# Substitutions in a minibinder against a MarR family regulator

A leucine on a strand of the target, a MarR family winged helix-turn-helix transcriptional regulator, lies where helices 1 and 3 of a 72-residue minibinder meet its surface. Nearby strand, loop and helix residues complete the site.

Target sequence: MSERSLNDYLAYVVAQTHRKLHGDLERELQAEGVSVEQWRMLEVLSGRNGLSMGEIADLVLMNHPALTKMTDRMVARGLVHRLPDPQDQRRVLVTITKLGFELFERVRERVEEQNSALEERLGHKGSADLRKLLGSVINLGEAGR

Starting binder sequence: NPEDDKRLIKLFFRAKALLQSGKVKDYKEALKVLDKFRDLAEKADFTDRGKKLAEDLDFLLEQARERIKAAQ

Co-folded model of the target and the binder:
């Protein structure tokens, strides 16, 4: 019985794709002293009135222990605040600072350049098709079809 | 003074909520809330958290003014 190659498995190809895109972006962001995950936190906070740690973990795709450690470093760098929620003082909300927002905006241009370069290589239709196919995989089981 | 910290935090979140409403009226109200923020920041005795938050005044003012301009 012939053995299948790893490249025959969609999950493996997706993992390789993530590794490629994440690694390329990490190199772009290295000059700014920010990781991809740190940029994602700044991005989700930039237009929001504060988020709980649970909300951030879901949005930036991190487990809670890793997120806690990263958030500690970002507070120490003055990029975010931890504040008690005025509507429920048992809750802590994370908010972006001026310094964090300035870093986010500076890095956004590099992220947009990488994304635009990828979209140009795929073409408008190729990019739209890829996003649709990946979205349908992510949403398997939600629509019940 | 923890009570002054709490007052500053309330003003901070109120200003941010107004800035996220999408309405110019609320952006202008945020400027009034930020005047109260400024007054408190100049007079109060904060913890370290409150002092750091008070440093965001010009950031919030800049956001408010930018959003008012963008709506005109």
């Amino acid at each position: 019985m012939s053995e299948r190659s790893l490249n025959d498995y969609l999950a493996y190809v997706v993992a390789q794709t993530h590794r490629k895109l994440h690694g390329d972006l990490e190199r772009e962001l290295q000059a700014e002293g920010v990781s991809v995950e740190q940029w994602r936190m700044l991005e989700v906070l930039s237009g929001r009135n504060g988020l709980s740690m649970g909300e951030i973990a879901d949005l930036v795709l991190m487990n809670h222990p890793a997120l806690t450690k990263m958030t500690d470093r970002m507070v120490a760098r003055g990029l975010v605040h931890r504040l008690p929620d005025p509507q429920d003082q048992r809750r802590v909300l994370v908010t972006i600072t001026k310094l964090g927002f300035e870093l986010f905006e500076r890095v956004r241009e590099r992220v947009e350049e990488q994304n635009s370069a990828l979209e140009e290589r795929l073409g408008h239709k190729g990019s739209a098709d890829l996003r649709k196919l990946l979205g349908s995989v992510i949403n398997l089981g939600e629509a019940g079809r | 003074n923890p009570e002054d910290d709490k007052r500053l935090i309330k003003l901070f979140f109120r200003a941010k909520a107004l800035l996220q409403s999408g309405k110019v009226k609320d952006y202008k109200e945020a400027l009034k809330v930020l005047d109260k923020f400024r007054d408190l920041a100049e007079k109060a005795d904060f913890t370290d958290r409150g002092k750091k938050l008070a440093e965001d005044l010009d950031f919030l003012l800049e956001q408010a003014r930018e959003r008012i301009k963008a709506a005109q």

Every structure and every effect on binding here is computed by a predictive model, and none is measured.

That leucine is target Leu83. Each variant makes one substitution in the parent sequence, meaning the best binder so far.

## F12S

With F12S in helix 1, the modelled interaction gets weaker. Binder Phe12 rests against target Leu83 and Thr95, while serine holds no lasting contact, probably because it is too short to reach them. The parent sequence keeps Phe12.

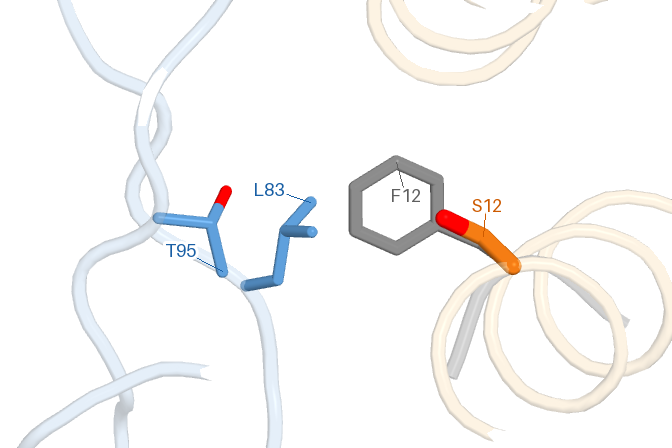
F12S beside target Leu83 and Thr95, with the old side chain gray, the new one orange and target residues blue. Here and below, any dashes link polar atoms that lie close in one sampled model; a bond that most other predictions lack is treated as absent in the text.

## D58L

D58L, in helix 3, gives a poorer predicted binder and is dropped. Binder Asp58 forms a salt bridge with target Lys98, whereas the uncharged leucine finds no stable partner. Elsewhere, binder Lys16 gains a hydrogen bond to the target Arg48 backbone and binder Asp56 meets target Thr97, but these gains apparently do not offset the lost charge pair.

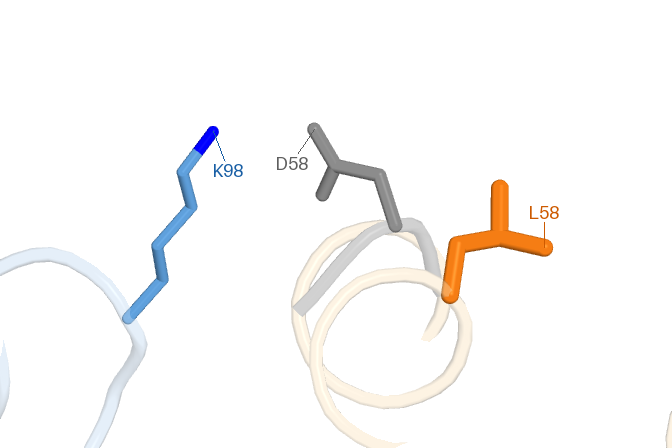
D58L shown with target Lys98.

## I9A

The helix 1 variant I9A is far less likely to bind, by the model. Binder Ile9 covers target Leu83 and Pro84, and with alanine the binder cannot be placed reliably. A methyl group probably leaves too much of this nonpolar patch uncovered, and Ile9 stays.

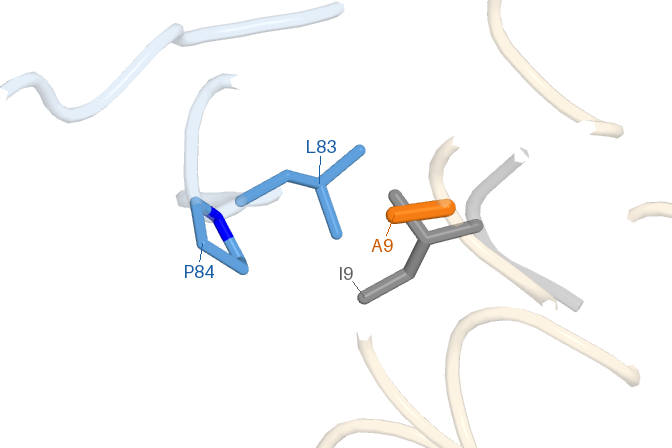
I9A next to target Leu83 and Pro84.

## F13T

F13T, also in helix 1, is predicted to bind much more weakly and is set aside. The binder's Phe13 ring spans target Asn49, Leu83, Pro86, Leu93 and Thr95. Threonine yields no dependable complex, suggesting that a small polar side chain cannot fill this broad, mostly hydrophobic surface.

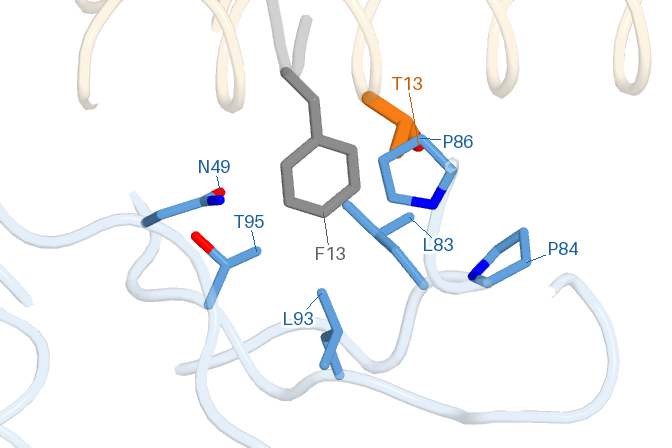
F13T among target Asn49, Leu83, Pro86, Leu93 and Thr95.

## R49P

R49P in helix 3 weakens the modelled interaction. Binder Arg49 lies along target Leu83 and Pro84, while proline only grazes Leu83. Shorter reach may be responsible, as may proline's tendency to disturb helices. Arg49 is retained.

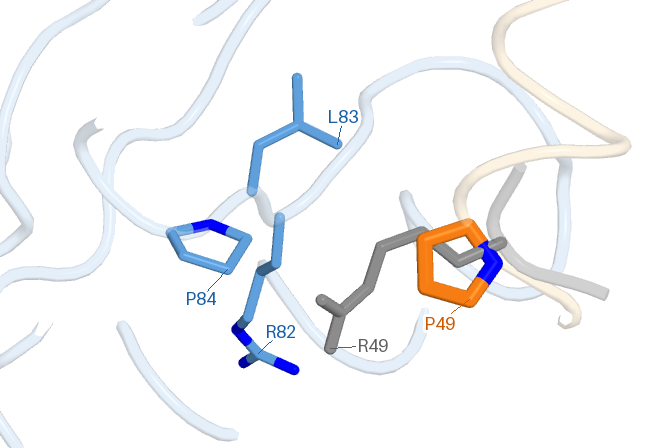
R49P near target Arg82, Leu83 and Pro84.

## L53Y

A much poorer predicted binder results from L53Y in helix 3. Binder Leu53 sits against target His81 and Leu83, but with tyrosine the model finds no convincing arrangement. The larger ring may crowd this space, and the substitution is not kept.

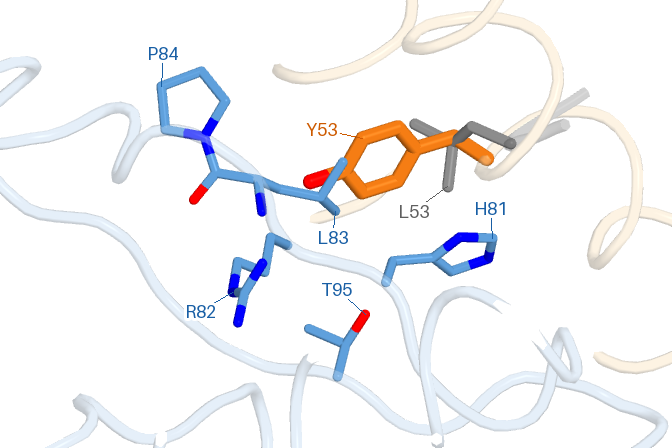
L53Y laid onto the parent's pose, with target His81, Arg82, Leu83, Pro84 and Thr95.

## D56K

D56K sharply lowers the modelled likelihood of binding. Binder Asp56, on helix 3, touches target His81 and hydrogen bonds to it; with lysine, the binder's placement becomes uncertain. Lysine cannot accept a hydrogen bond and brings positive charge near target Lys98, either of which could matter. Asp56 stays.

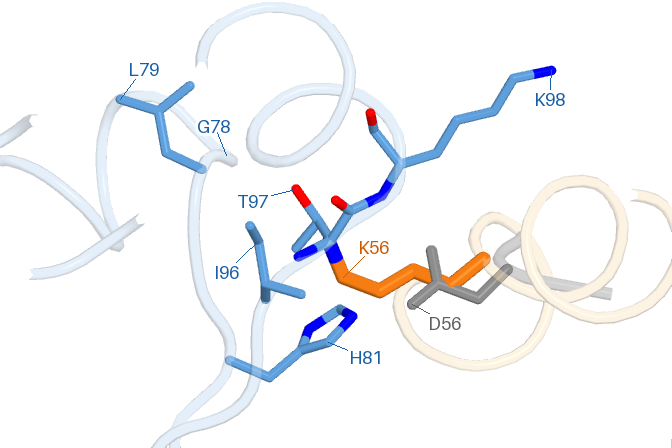
D56K laid onto the parent's pose, near target His81, Ile96, Thr97 and Lys98.

## L53V

L53V is predicted to bind more tightly and becomes the parent sequence. On binder helix 3, valine keeps leucine's contact with target Leu83 and gives up the one with His81. The contacts alone do not explain the gain, though a compact hydrophobe may fit more easily, consistent with the tyrosine result.

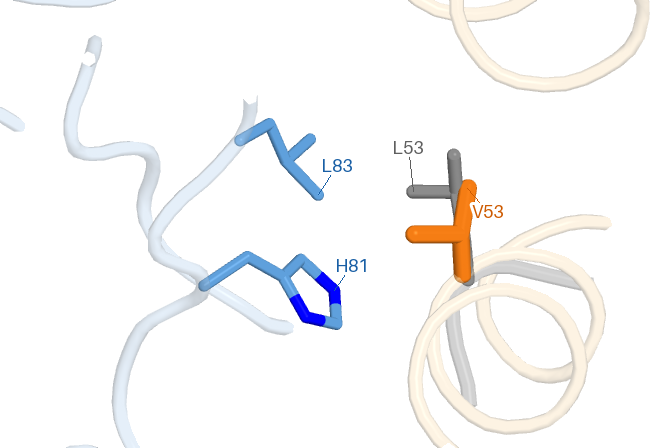
L53V beside target His81 and Leu83.

## F12P

The modelled interaction gets far weaker with F12P, which is discarded. Binder Phe12 contacts target Leu83 and Thr95, whereas the proline variant has no trustworthy docked structure. Like serine, proline removes the ring, and it probably distorts helix 1 as well.

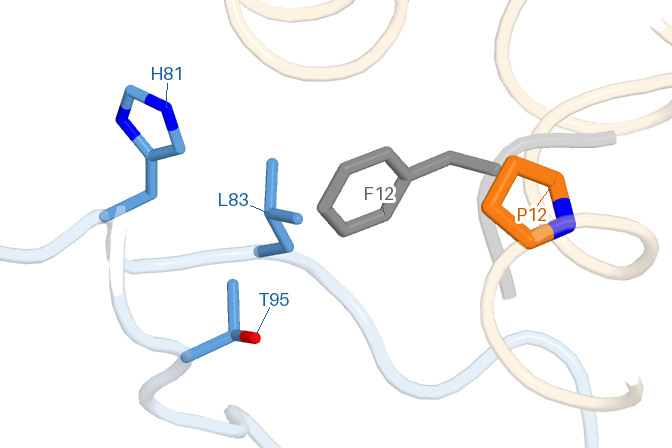
F12P with target His81, Leu83 and Thr95.

## K6E

K6E in helix 1 leaves predicted binding essentially unchanged. Binder Lys6 only brushes target Gln89, while glutamate settles against it and forms a hydrogen bond. A bond to this loop may be worth little more than the bonds to water it replaces. The parent sequence keeps Lys6.

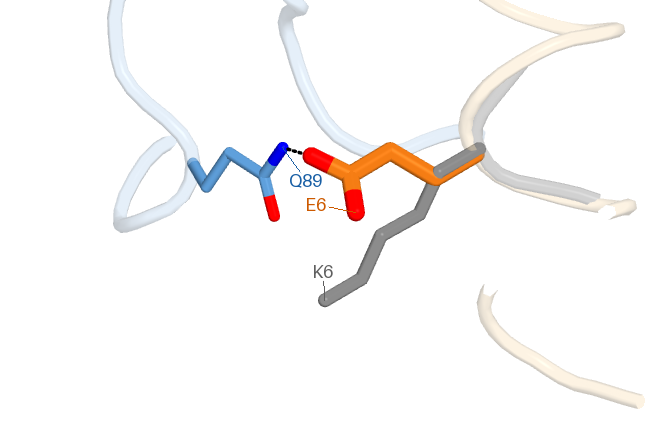
K6E facing target Gln89.

## V53N

By the model, V53N is much less likely to bind, so Val53 remains. This helix 3 valine of the binder touches target Leu83, and asparagine leaves the complex poorly defined. Since the two side chains are similar in size, polarity beside the target leucine is a plausible cause.

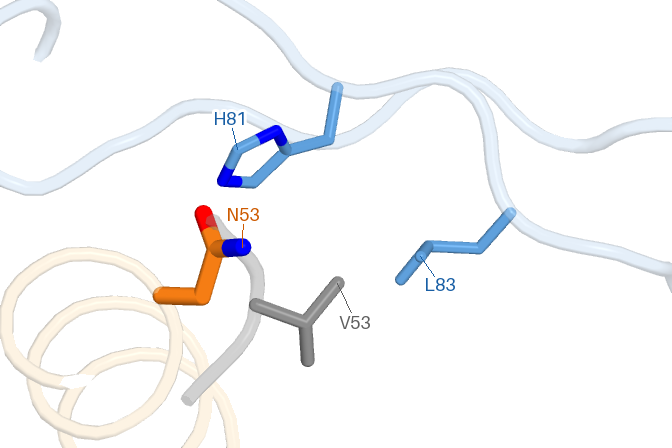
V53N next to target His81 and Leu83.

## F12Y

F12Y makes a better predicted binder and joins L53V in the parent sequence. Binder Tyr12 preserves the ring's contacts with target Leu83 and Thr95 and adds a hydrogen bond to Thr95. The gain likely comes from adding that bond while keeping the aromatic surface that serine and proline lack.

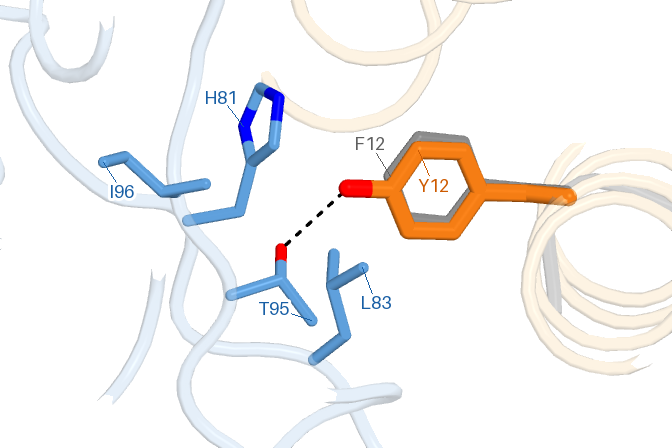
F12Y among target His81, Leu83, Thr95 and Ile96.

## A17T

The modelled interaction holds about steady with A17T in helix 1. Binder Ala17 scarcely reaches target Asn49, while threonine hydrogen bonds to it. However, binder Gln20 loses its bond to the backbone of that same residue, so the changes may cancel. A17T is not carried forward.

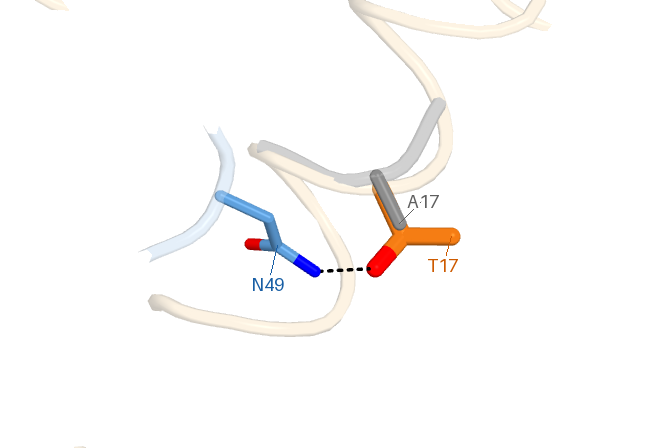
A17T beside target Asn49.

## K16I

K16I in helix 1 strengthens the modelled interaction and enters the parent sequence. Both side chains lie against target Asn49 and Thr95, and binder Phe13 loses its contact with Asn49, so no new partner accounts for the gain. Isoleucine may cover the same patch without the cost of partly burying a charge.

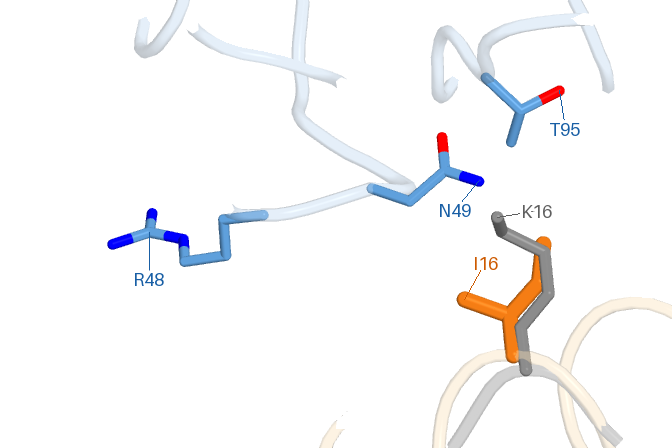
K16I with target Arg48, Asn49 and Thr95.

## F59I

F59I in helix 3 is predicted to bind far more weakly. In the parent sequence, binder Phe59 spreads over target Ile96, Thr97, Lys98 and Phe101. Isoleucine reaches only Lys98, and binder Ile16 also loses target Thr95. Hydrophobicity alone seems insufficient without the ring's breadth, and Phe59 stays.

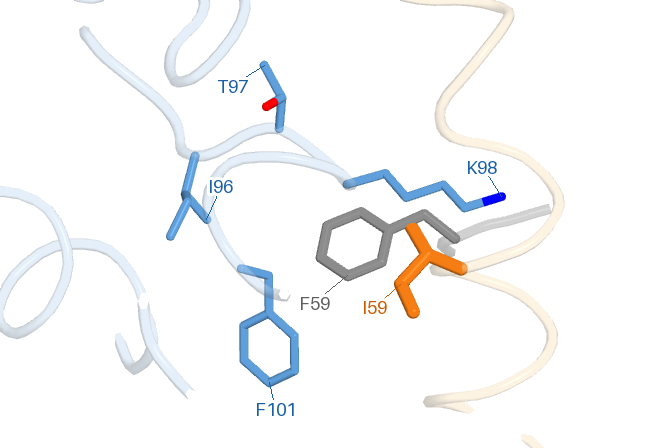
F59I against target Ile96, Thr97, Lys98 and Phe101.

## F13H

Predicted binding falls steeply with F13H, which is dropped. Binder His13 keeps phenylalanine's contacts with target Leu83, Pro86 and Leu93 and hydrogen bonds to the Pro84 backbone, but it loses Thr95. A smaller, more polar ring appears ill suited to this largely nonpolar surface.

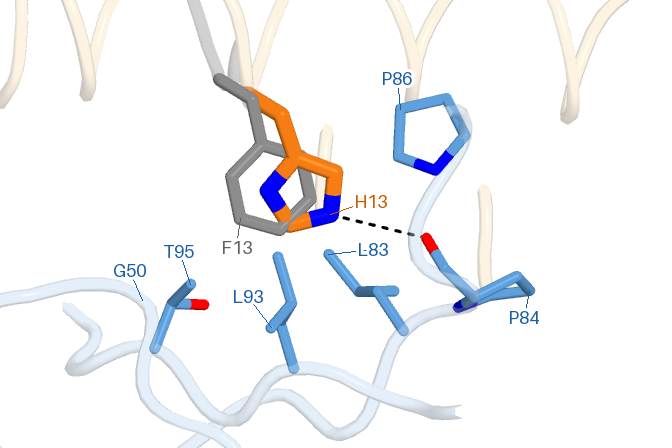
F13H amid target Leu83, Pro84, Pro86, Leu93 and Thr95.

## F13Y

The F13Y variant is a poorer predicted binder, so Phe13 remains. Binder Tyr13 still meets target Leu83, Pro86 and Leu93 and adds a hydrogen bond to the Leu83 backbone, but it too loses Thr95. As with histidine, satisfying a polar group may draw the ring out of its preferred position.

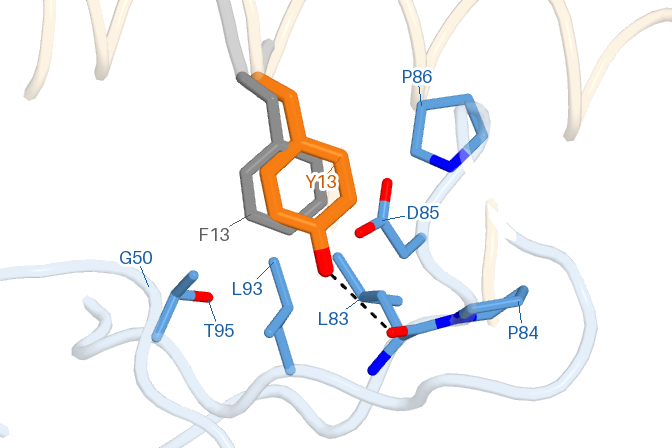
F13Y surrounded by target Leu83, Pro84, Pro86, Leu93 and Thr95.

## The design with F12Y, K16I and L53V

The best design overall is: NPEDDKRLIKLYFRAIALLQSGKVKDYKEALKVLDKFRDLAEKADFTDRGKKVAEDLDFLLEQARERIKAAQ

It is a far better predicted binder than the start, and its interface is modelled with confidence.

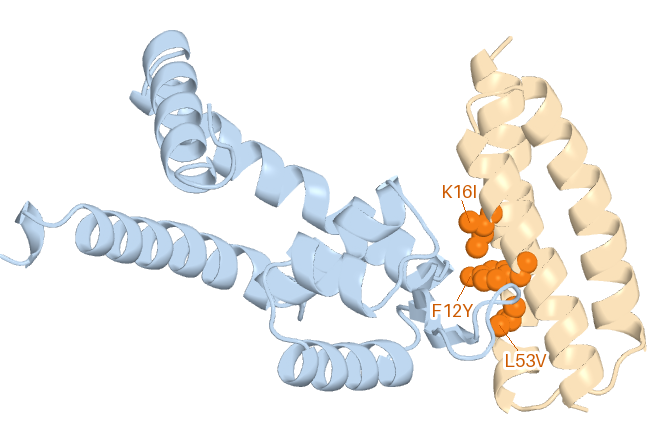
The whole final complex, with the target pale blue, the binder pale orange and the F12Y, K16I and L53V side chains as orange spheres.

## What this target wants from a binder

The predictions favor surrounding target Leu83 with nonpolar surface, supplied here by binder Ile9, Tyr12, Phe13, Val53 and probably the long stem of Arg49. Binder position 12 does best with a ring that also hydrogen bonds to target Thr95, and position 13 with plain phenylalanine. Position 53 favors a compact hydrophobe, and position 16 prefers isoleucine to lysine. Binder position 59 favors a broad ring over target Ile96, Thr97, Lys98 and Phe101.

Among polar contacts, the model favors binder Asp56 at target His81 and an acidic partner for target Lys98. That partner is binder Asp58 at the start and Glu62 in the final complex. Binder Gln20 holds the target loop at Arg48 and Asn49, though neither it nor Glu62 is tested by substitution.

The predictions argue against shrinking binder positions 9, 12, 13 or 59, placing proline in the contact helices, reversing the charge at 56, or putting a bulky or polar residue at 53. An added hydrogen bond is no guarantee of tighter predicted binding, particularly when it costs an existing contact.